# Exploring a minibinder's interface, one substitution at a time

The starting design is a 74-residue helical minibinder set against a Bacillales target, the Activator of Hsp90 ATPase homologue 1/2-like C-terminal domain-containing protein. All structures and outcomes here are computed, not measured.

Target sequence: MITMNSVQDFTLQLNHTFPVKKERVFHAWTKPEELKNWWGPDGFTTTIDEMNVEVNGAYRLNMHSPDGQTHVLTGQYLEVVPHDKLVFTWKWENGEQEFPATKVTIDFLEKDDATEIVVTHANLPSEEAAQQHNFGWTSSLEESLKKYLG

Starting design: QNASDGFFSPILPLFRRLKREARRLNVRDFIDLLRELEDDDDLSFYERWLARMMRKEIEREEDGNRFFEFFRSQ

The binder's third helix supplies much of the interface, gathering hydrophobic side chains around target Phe135 and pairing basic ones with target Glu142 and Glu143. The binder's opening loop reaches toward target Trp92, while its first and fourth helices lie near target Glu127 and Glu128.

## Asn2 to Phe

Binder Asn2, in the opening loop, grazes target Trp92 and Gln132. Does Phe here show enhanced predicted affinity over the running best, the starting design?

Result: No, predicted affinity is comparable. The ring only brushes target Glu98, apparently finding no pocket.

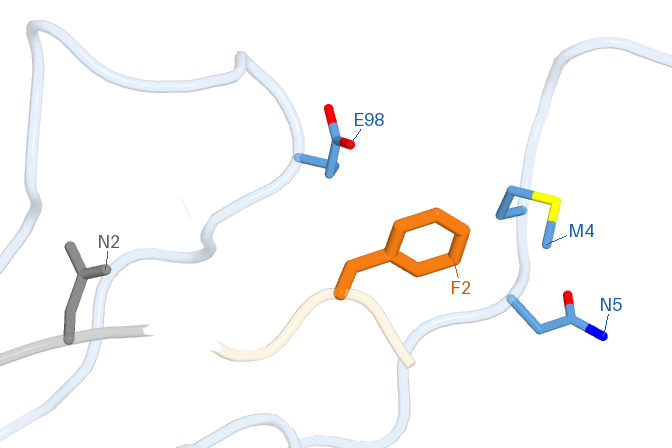
Asn2 (gray) to Phe (orange), with the old binder overlaid on the new pose and target Met4, Asn5 and Glu98 in blue. Here and below, any dashes link polar atoms that lie close in one sampled model; only those that persist from model to model count as bonds in the text.

## Gln1 to Tyr

Binder Gln1 rests against target Trp90, Trp92 and Trp137 and hydrogen-bonds to Ser140. How does the Tyr variant compare with the running best in modelled affinity?

Result: The predictions match closely. Tyr has no lasting target contact, suggesting that the glutamine's contacts are dispensable.

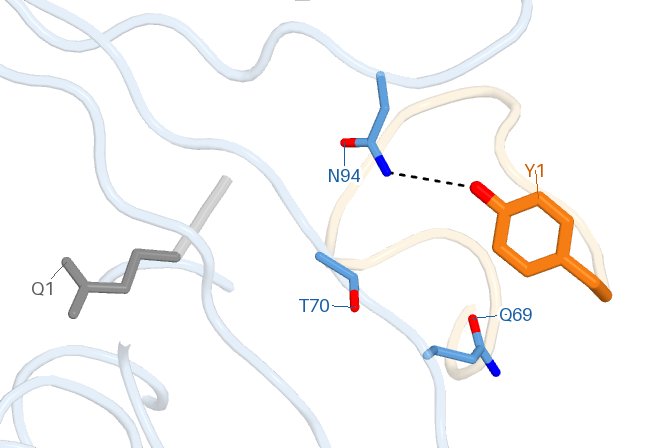
Gln1 to Tyr, binders overlaid, with target Gln69, Thr70 and Asn94.

## Phe7 to Trp

Binder Phe7, also in the opening loop, nestles among target Pro41, Phe44, Met63, His71 and Trp92. Would predictions prefer Trp here over the running best?

Result: No; neither is predicted to bind better. Trp trades target Met63 for Gly136, and binder Ile11 meets target Gln132. This largely aromatic pocket seems to accept either side chain.

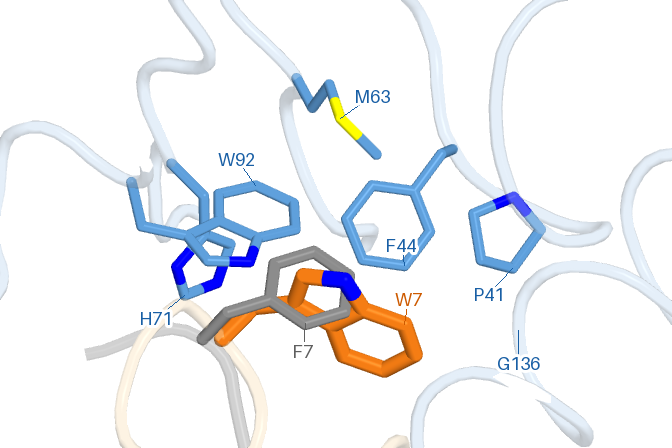
Phe7 to Trp, with target Pro41, Phe44, Met63, His71, Trp92 and Gly136.

## Gln1 to Phe

This substitution replaces binder Gln1, beside the target's tryptophans and Ser140, with a nonpolar ring. Before ordering it, should you expect better or worse binding than the running best?

Result: Neither; predicted binding is about the same. Phe merely skims target Glu98, so neither aromatic replacement settles against the tryptophans.

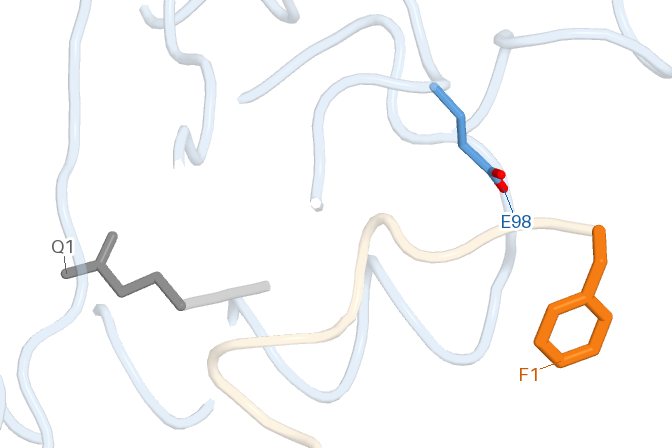
Gln1 to Phe, binders overlaid, with target Glu98.

## Asn2 to Leu

Binder Asn2, in faint contact with target Trp92 and Gln132, now becomes aliphatic. Does Leu enhance computed affinity over the running best?

Result: No, computed affinity is comparable. Leu leans on target Pro125, but a contact from a probably mobile chain end may count for little.

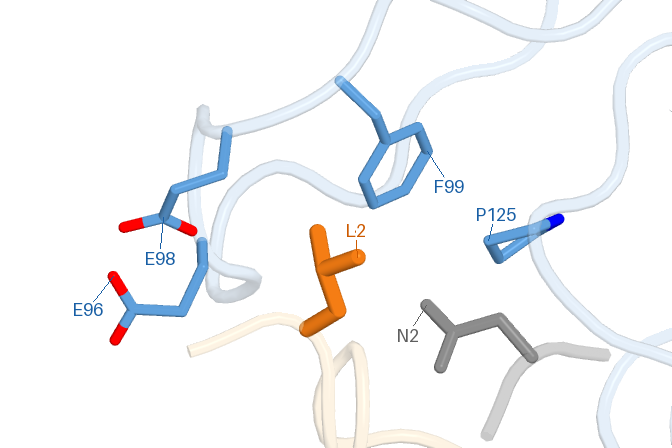
Asn2 to Leu, binders overlaid, with target Glu96, Glu98, Phe99 and Pro125.

## Arg52 to Ser

Arg52, on the binder's third helix, forms a salt bridge with target Glu143. How does the Ser variant's predicted affinity compare with that of the running best?

Result: It is predicted to fall short. Small, neutral Ser makes no stable target contact, so the missing salt bridge is the likely cause.

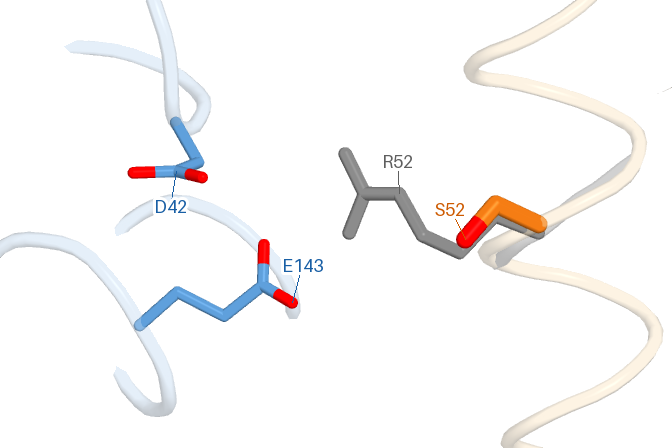
Arg52 to Ser, with target Asp42 and Glu143.

## Asp5 to Thr

Asp5, in the binder's opening loop, lies against target Gln97. Would uncharged Thr be preferred over the running best for engaging the target?

Result: No; neither has a predicted advantage. Thr just grazes target Asn94. The Gln97 contact seems minor, since it also disappears without penalty in the Trp7 and Phe1 variants.

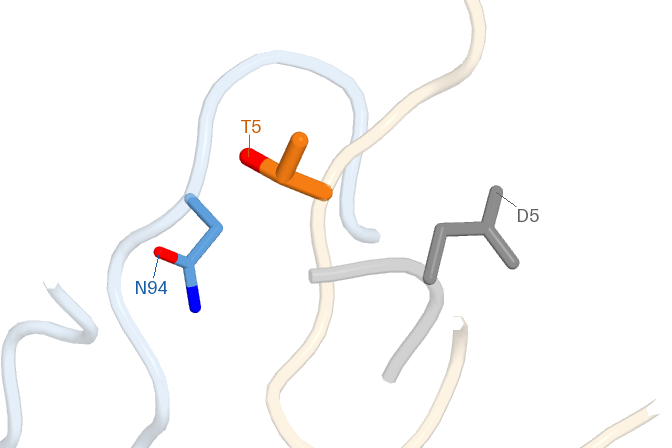
Asp5 to Thr, binders overlaid, with target Asn94.

## Tyr46 to Asp

Tyr46, on the binder's third helix, presses against target Phe44, Ser65 and Gln69 and hydrogen-bonds to Ser65 and His71. If you order the Asp variant, should it bind better or worse than the running best?

Result: Worse; predicted binding drops. Asp keeps the hydrogen bonds but loses the packing, which suggests that the ring matters. A negative charge near target Asp67 may also hurt.

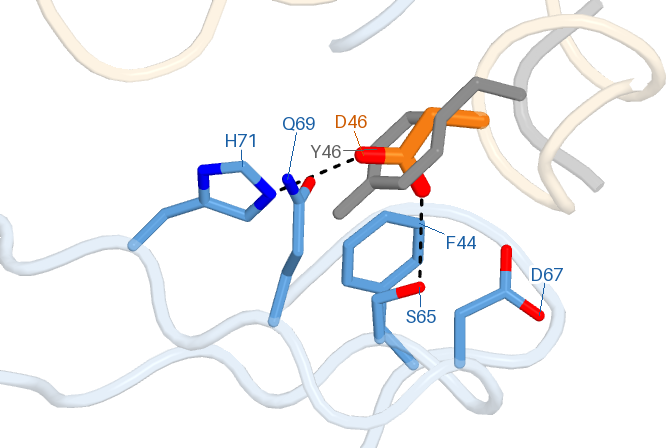
Tyr46 to Asp, with target Phe44, Ser65, Asp67, Gln69 and His71.

## Leu12 to Phe

Leu12, on the binder's first helix, scarcely reaches target Gln132. Does the larger Phe enhance modelled affinity over the running best?

Result: No, modelled affinity is comparable. Phe and binder Ile11 both settle against target Gln132, but covering this polar side chain probably earns little.

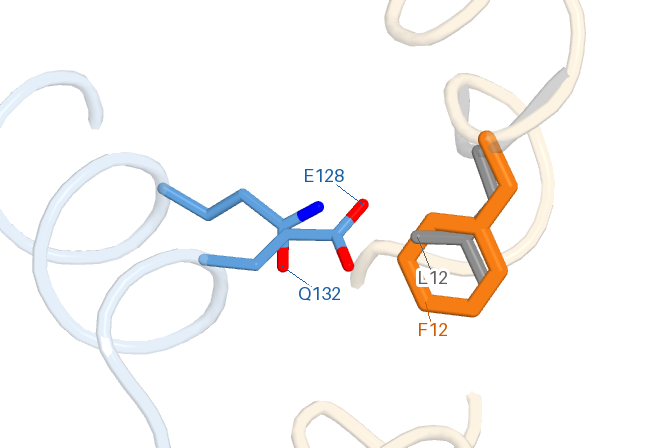
Leu12 to Phe, with target Glu128 and Gln132.

## Phe67 to Leu

Phe67, on the binder's fourth helix, meets target Phe135. How does Leu here compare with the running best in expected affinity?

Result: It is predicted to match closely. Leu contacts target Gln131 and Phe135, so an aromatic ring appears unnecessary here.

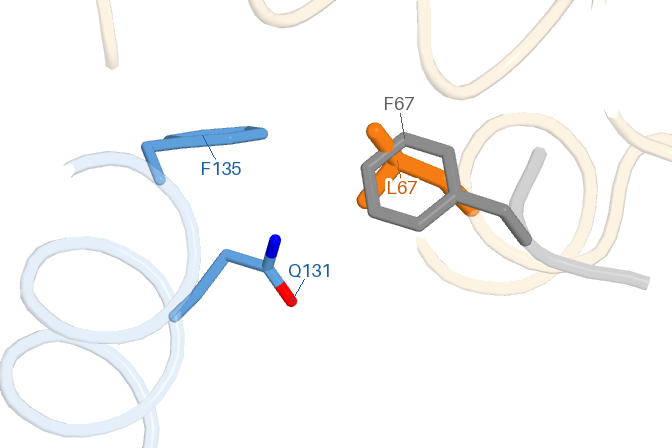
Phe67 to Leu, with target Gln131 and Phe135.

## Gln74 to Arg

Gln74, at the tip of the binder's tail, brushes target Glu127 and Gln131. Would predictions prefer a positively charged Arg over the running best?

Result: No; neither is computed to bind better. Arg lies against target Glu127 and forms a salt bridge, but the cost of ordering a loose terminus may offset the attraction.

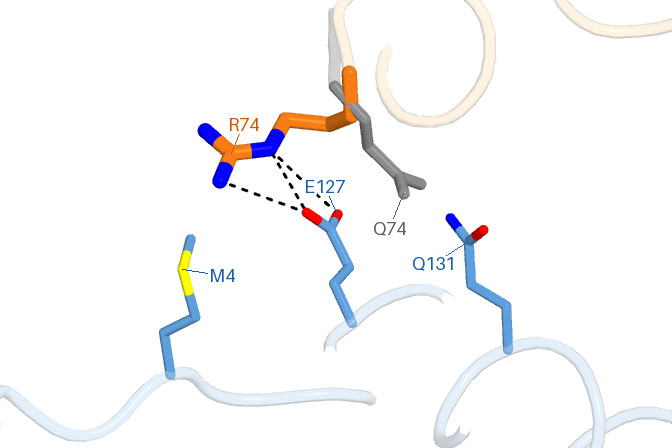
Gln74 to Arg, with target Met4, Glu127 and Gln131.

## Gln74 to Ser

This substitution shortens binder Gln74, which only skims target Glu127 and Gln131. Weighing an order, would you expect better or worse binding than the running best?

Result: Neither; modelled binding stays about the same. Ser has no persistent target contact, and there is apparently little here to lose.

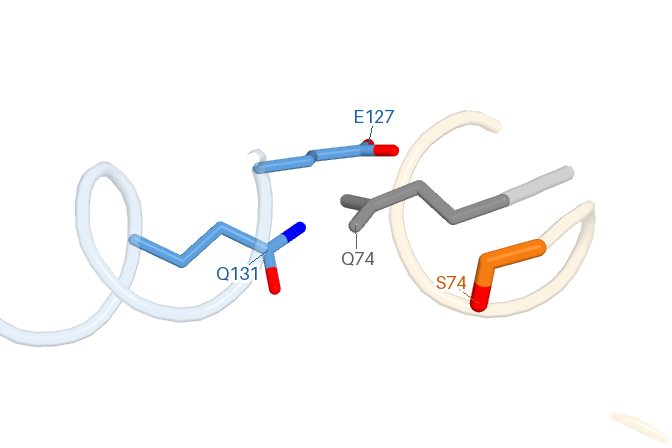
Gln74 to Ser, with target Glu127 and Gln131.

## Phe15 to Tyr

Phe15, on the binder's first helix, rests on target Glu128 and Gln131. Does Tyr enhance predicted affinity over the running best?

Result: Yes, predicted affinity is enhanced, and this variant becomes the running best. Tyr touches the same residues, so the contacts do not explain the gain. Its hydroxyl may simply suit the polar surroundings.

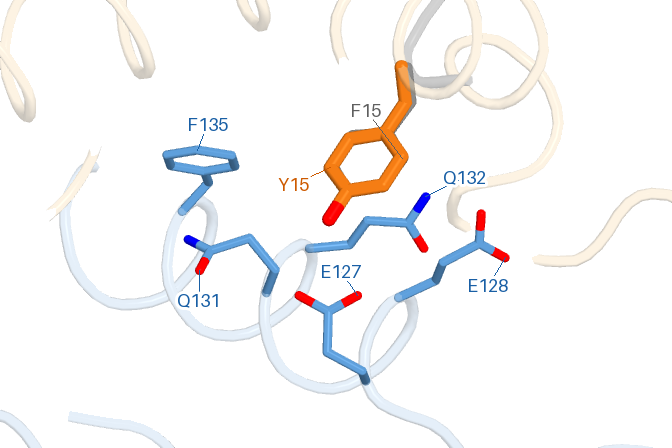
Phe15 to Tyr, with target Glu127, Glu128, Gln131, Gln132 and Phe135.

## Met53 to Gln

Met53, on the binder's third helix, spans target Phe135, Thr138 and Ser139. How does polar Gln compare in computed affinity with the running best, which now carries Tyr15?

Result: The predictions match closely. Gln retains only target Phe135, hinting that the other contacts contribute little.

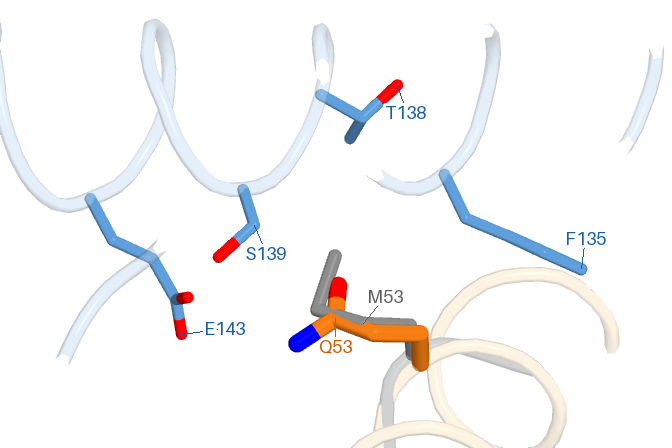
Met53 to Gln, with target Phe135, Thr138, Ser139 and Glu143.

## Phe67 to Val

In the running best, binder Phe67 sits against target Gln131 and Phe135. Would Val be preferred for engaging the target?

Result: No, the running best is predicted to bind better. Val loses steady contact with the target, although binder Tyr15 now reaches target Phe135. Given the earlier tolerance of Leu, Val is probably too short, and its branching near the backbone may suit the helix poorly.

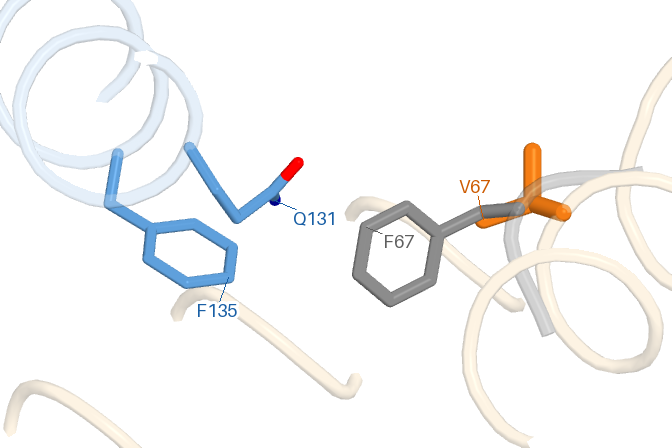
Phe67 to Val, with target Gln131 and Phe135.

## Phe70 to Arg

Phe70, on the binder's fourth helix, only grazes target Glu127 and Gln131 in the running best. If you order the Arg variant, should you expect better or worse binding?

Result: Better; predicted binding improves, and the substitution is kept. Arg touches the same residues just as lightly. Elsewhere, binder Gln74 gains a hydrogen bond to target Glu127, binder Phe45 meets target Gly43, and binder Arg16 loses a salt bridge with target Glu128. Arg70's own contacts leave the gain unexplained, though a positive charge plausibly suits this acidic patch.

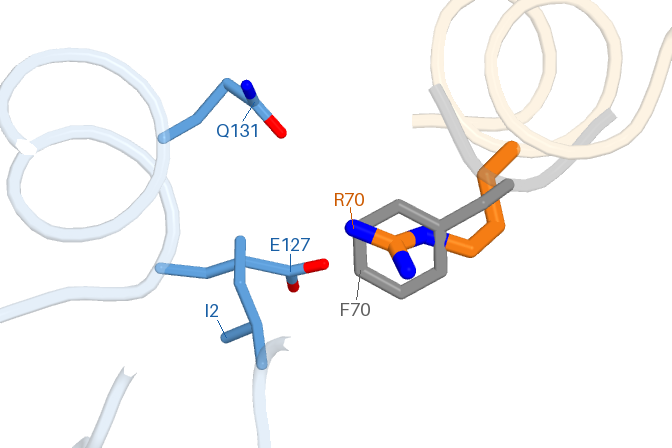
Phe70 to Arg, with target Ile2, Glu127 and Gln131.

## The final design

The overall best carries Phe15 to Tyr and Phe70 to Arg. It is predicted to bind better than the start, and its interface is modelled with confidence.

Final sequence: QNASDGFFSPILPLYRRLKREARRLNVRDFIDLLRELEDDDDLSFYERWLARMMRKEIEREEDGNRFFERFRSQ

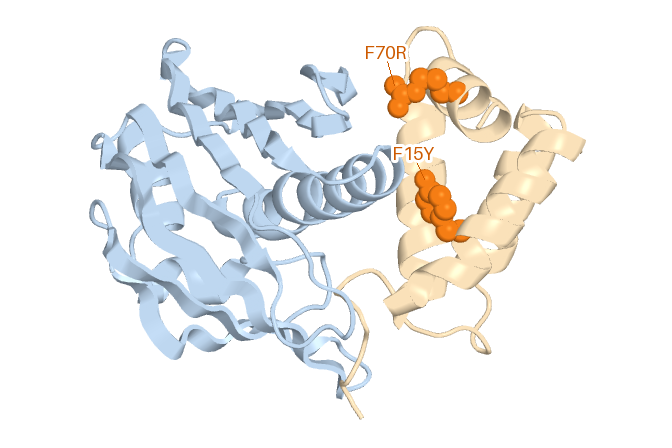
The final complex, with the target pale blue, the binder pale orange and the substituted side chains as orange spheres.

## What this target wants

The predictions favor a binder anchored by its third helix, with Tyr46 supplying both packing and hydrogen bonds around target Ser65, and positive Arg52 facing target Glu143. Binder position 67 needs a hydrophobic side chain long enough to reach target Phe135, such as Phe or Leu, and position 7 accepts Phe or Trp. Binder Phe8, Phe45, Trp49, Leu50 and Met54 add packing, and Lys56 and Arg60 add salt bridges, though no trial tests them.

Beside target Glu127 and Glu128, the predictions prefer Tyr at binder position 15 and Arg at 70 over nonpolar Phe. They are indifferent to the substitutions tried near the chain ends and at binder positions 12 and 53. They disfavor short side chains that give up central contacts: Asp at 46, Ser at 52 and Val at 67.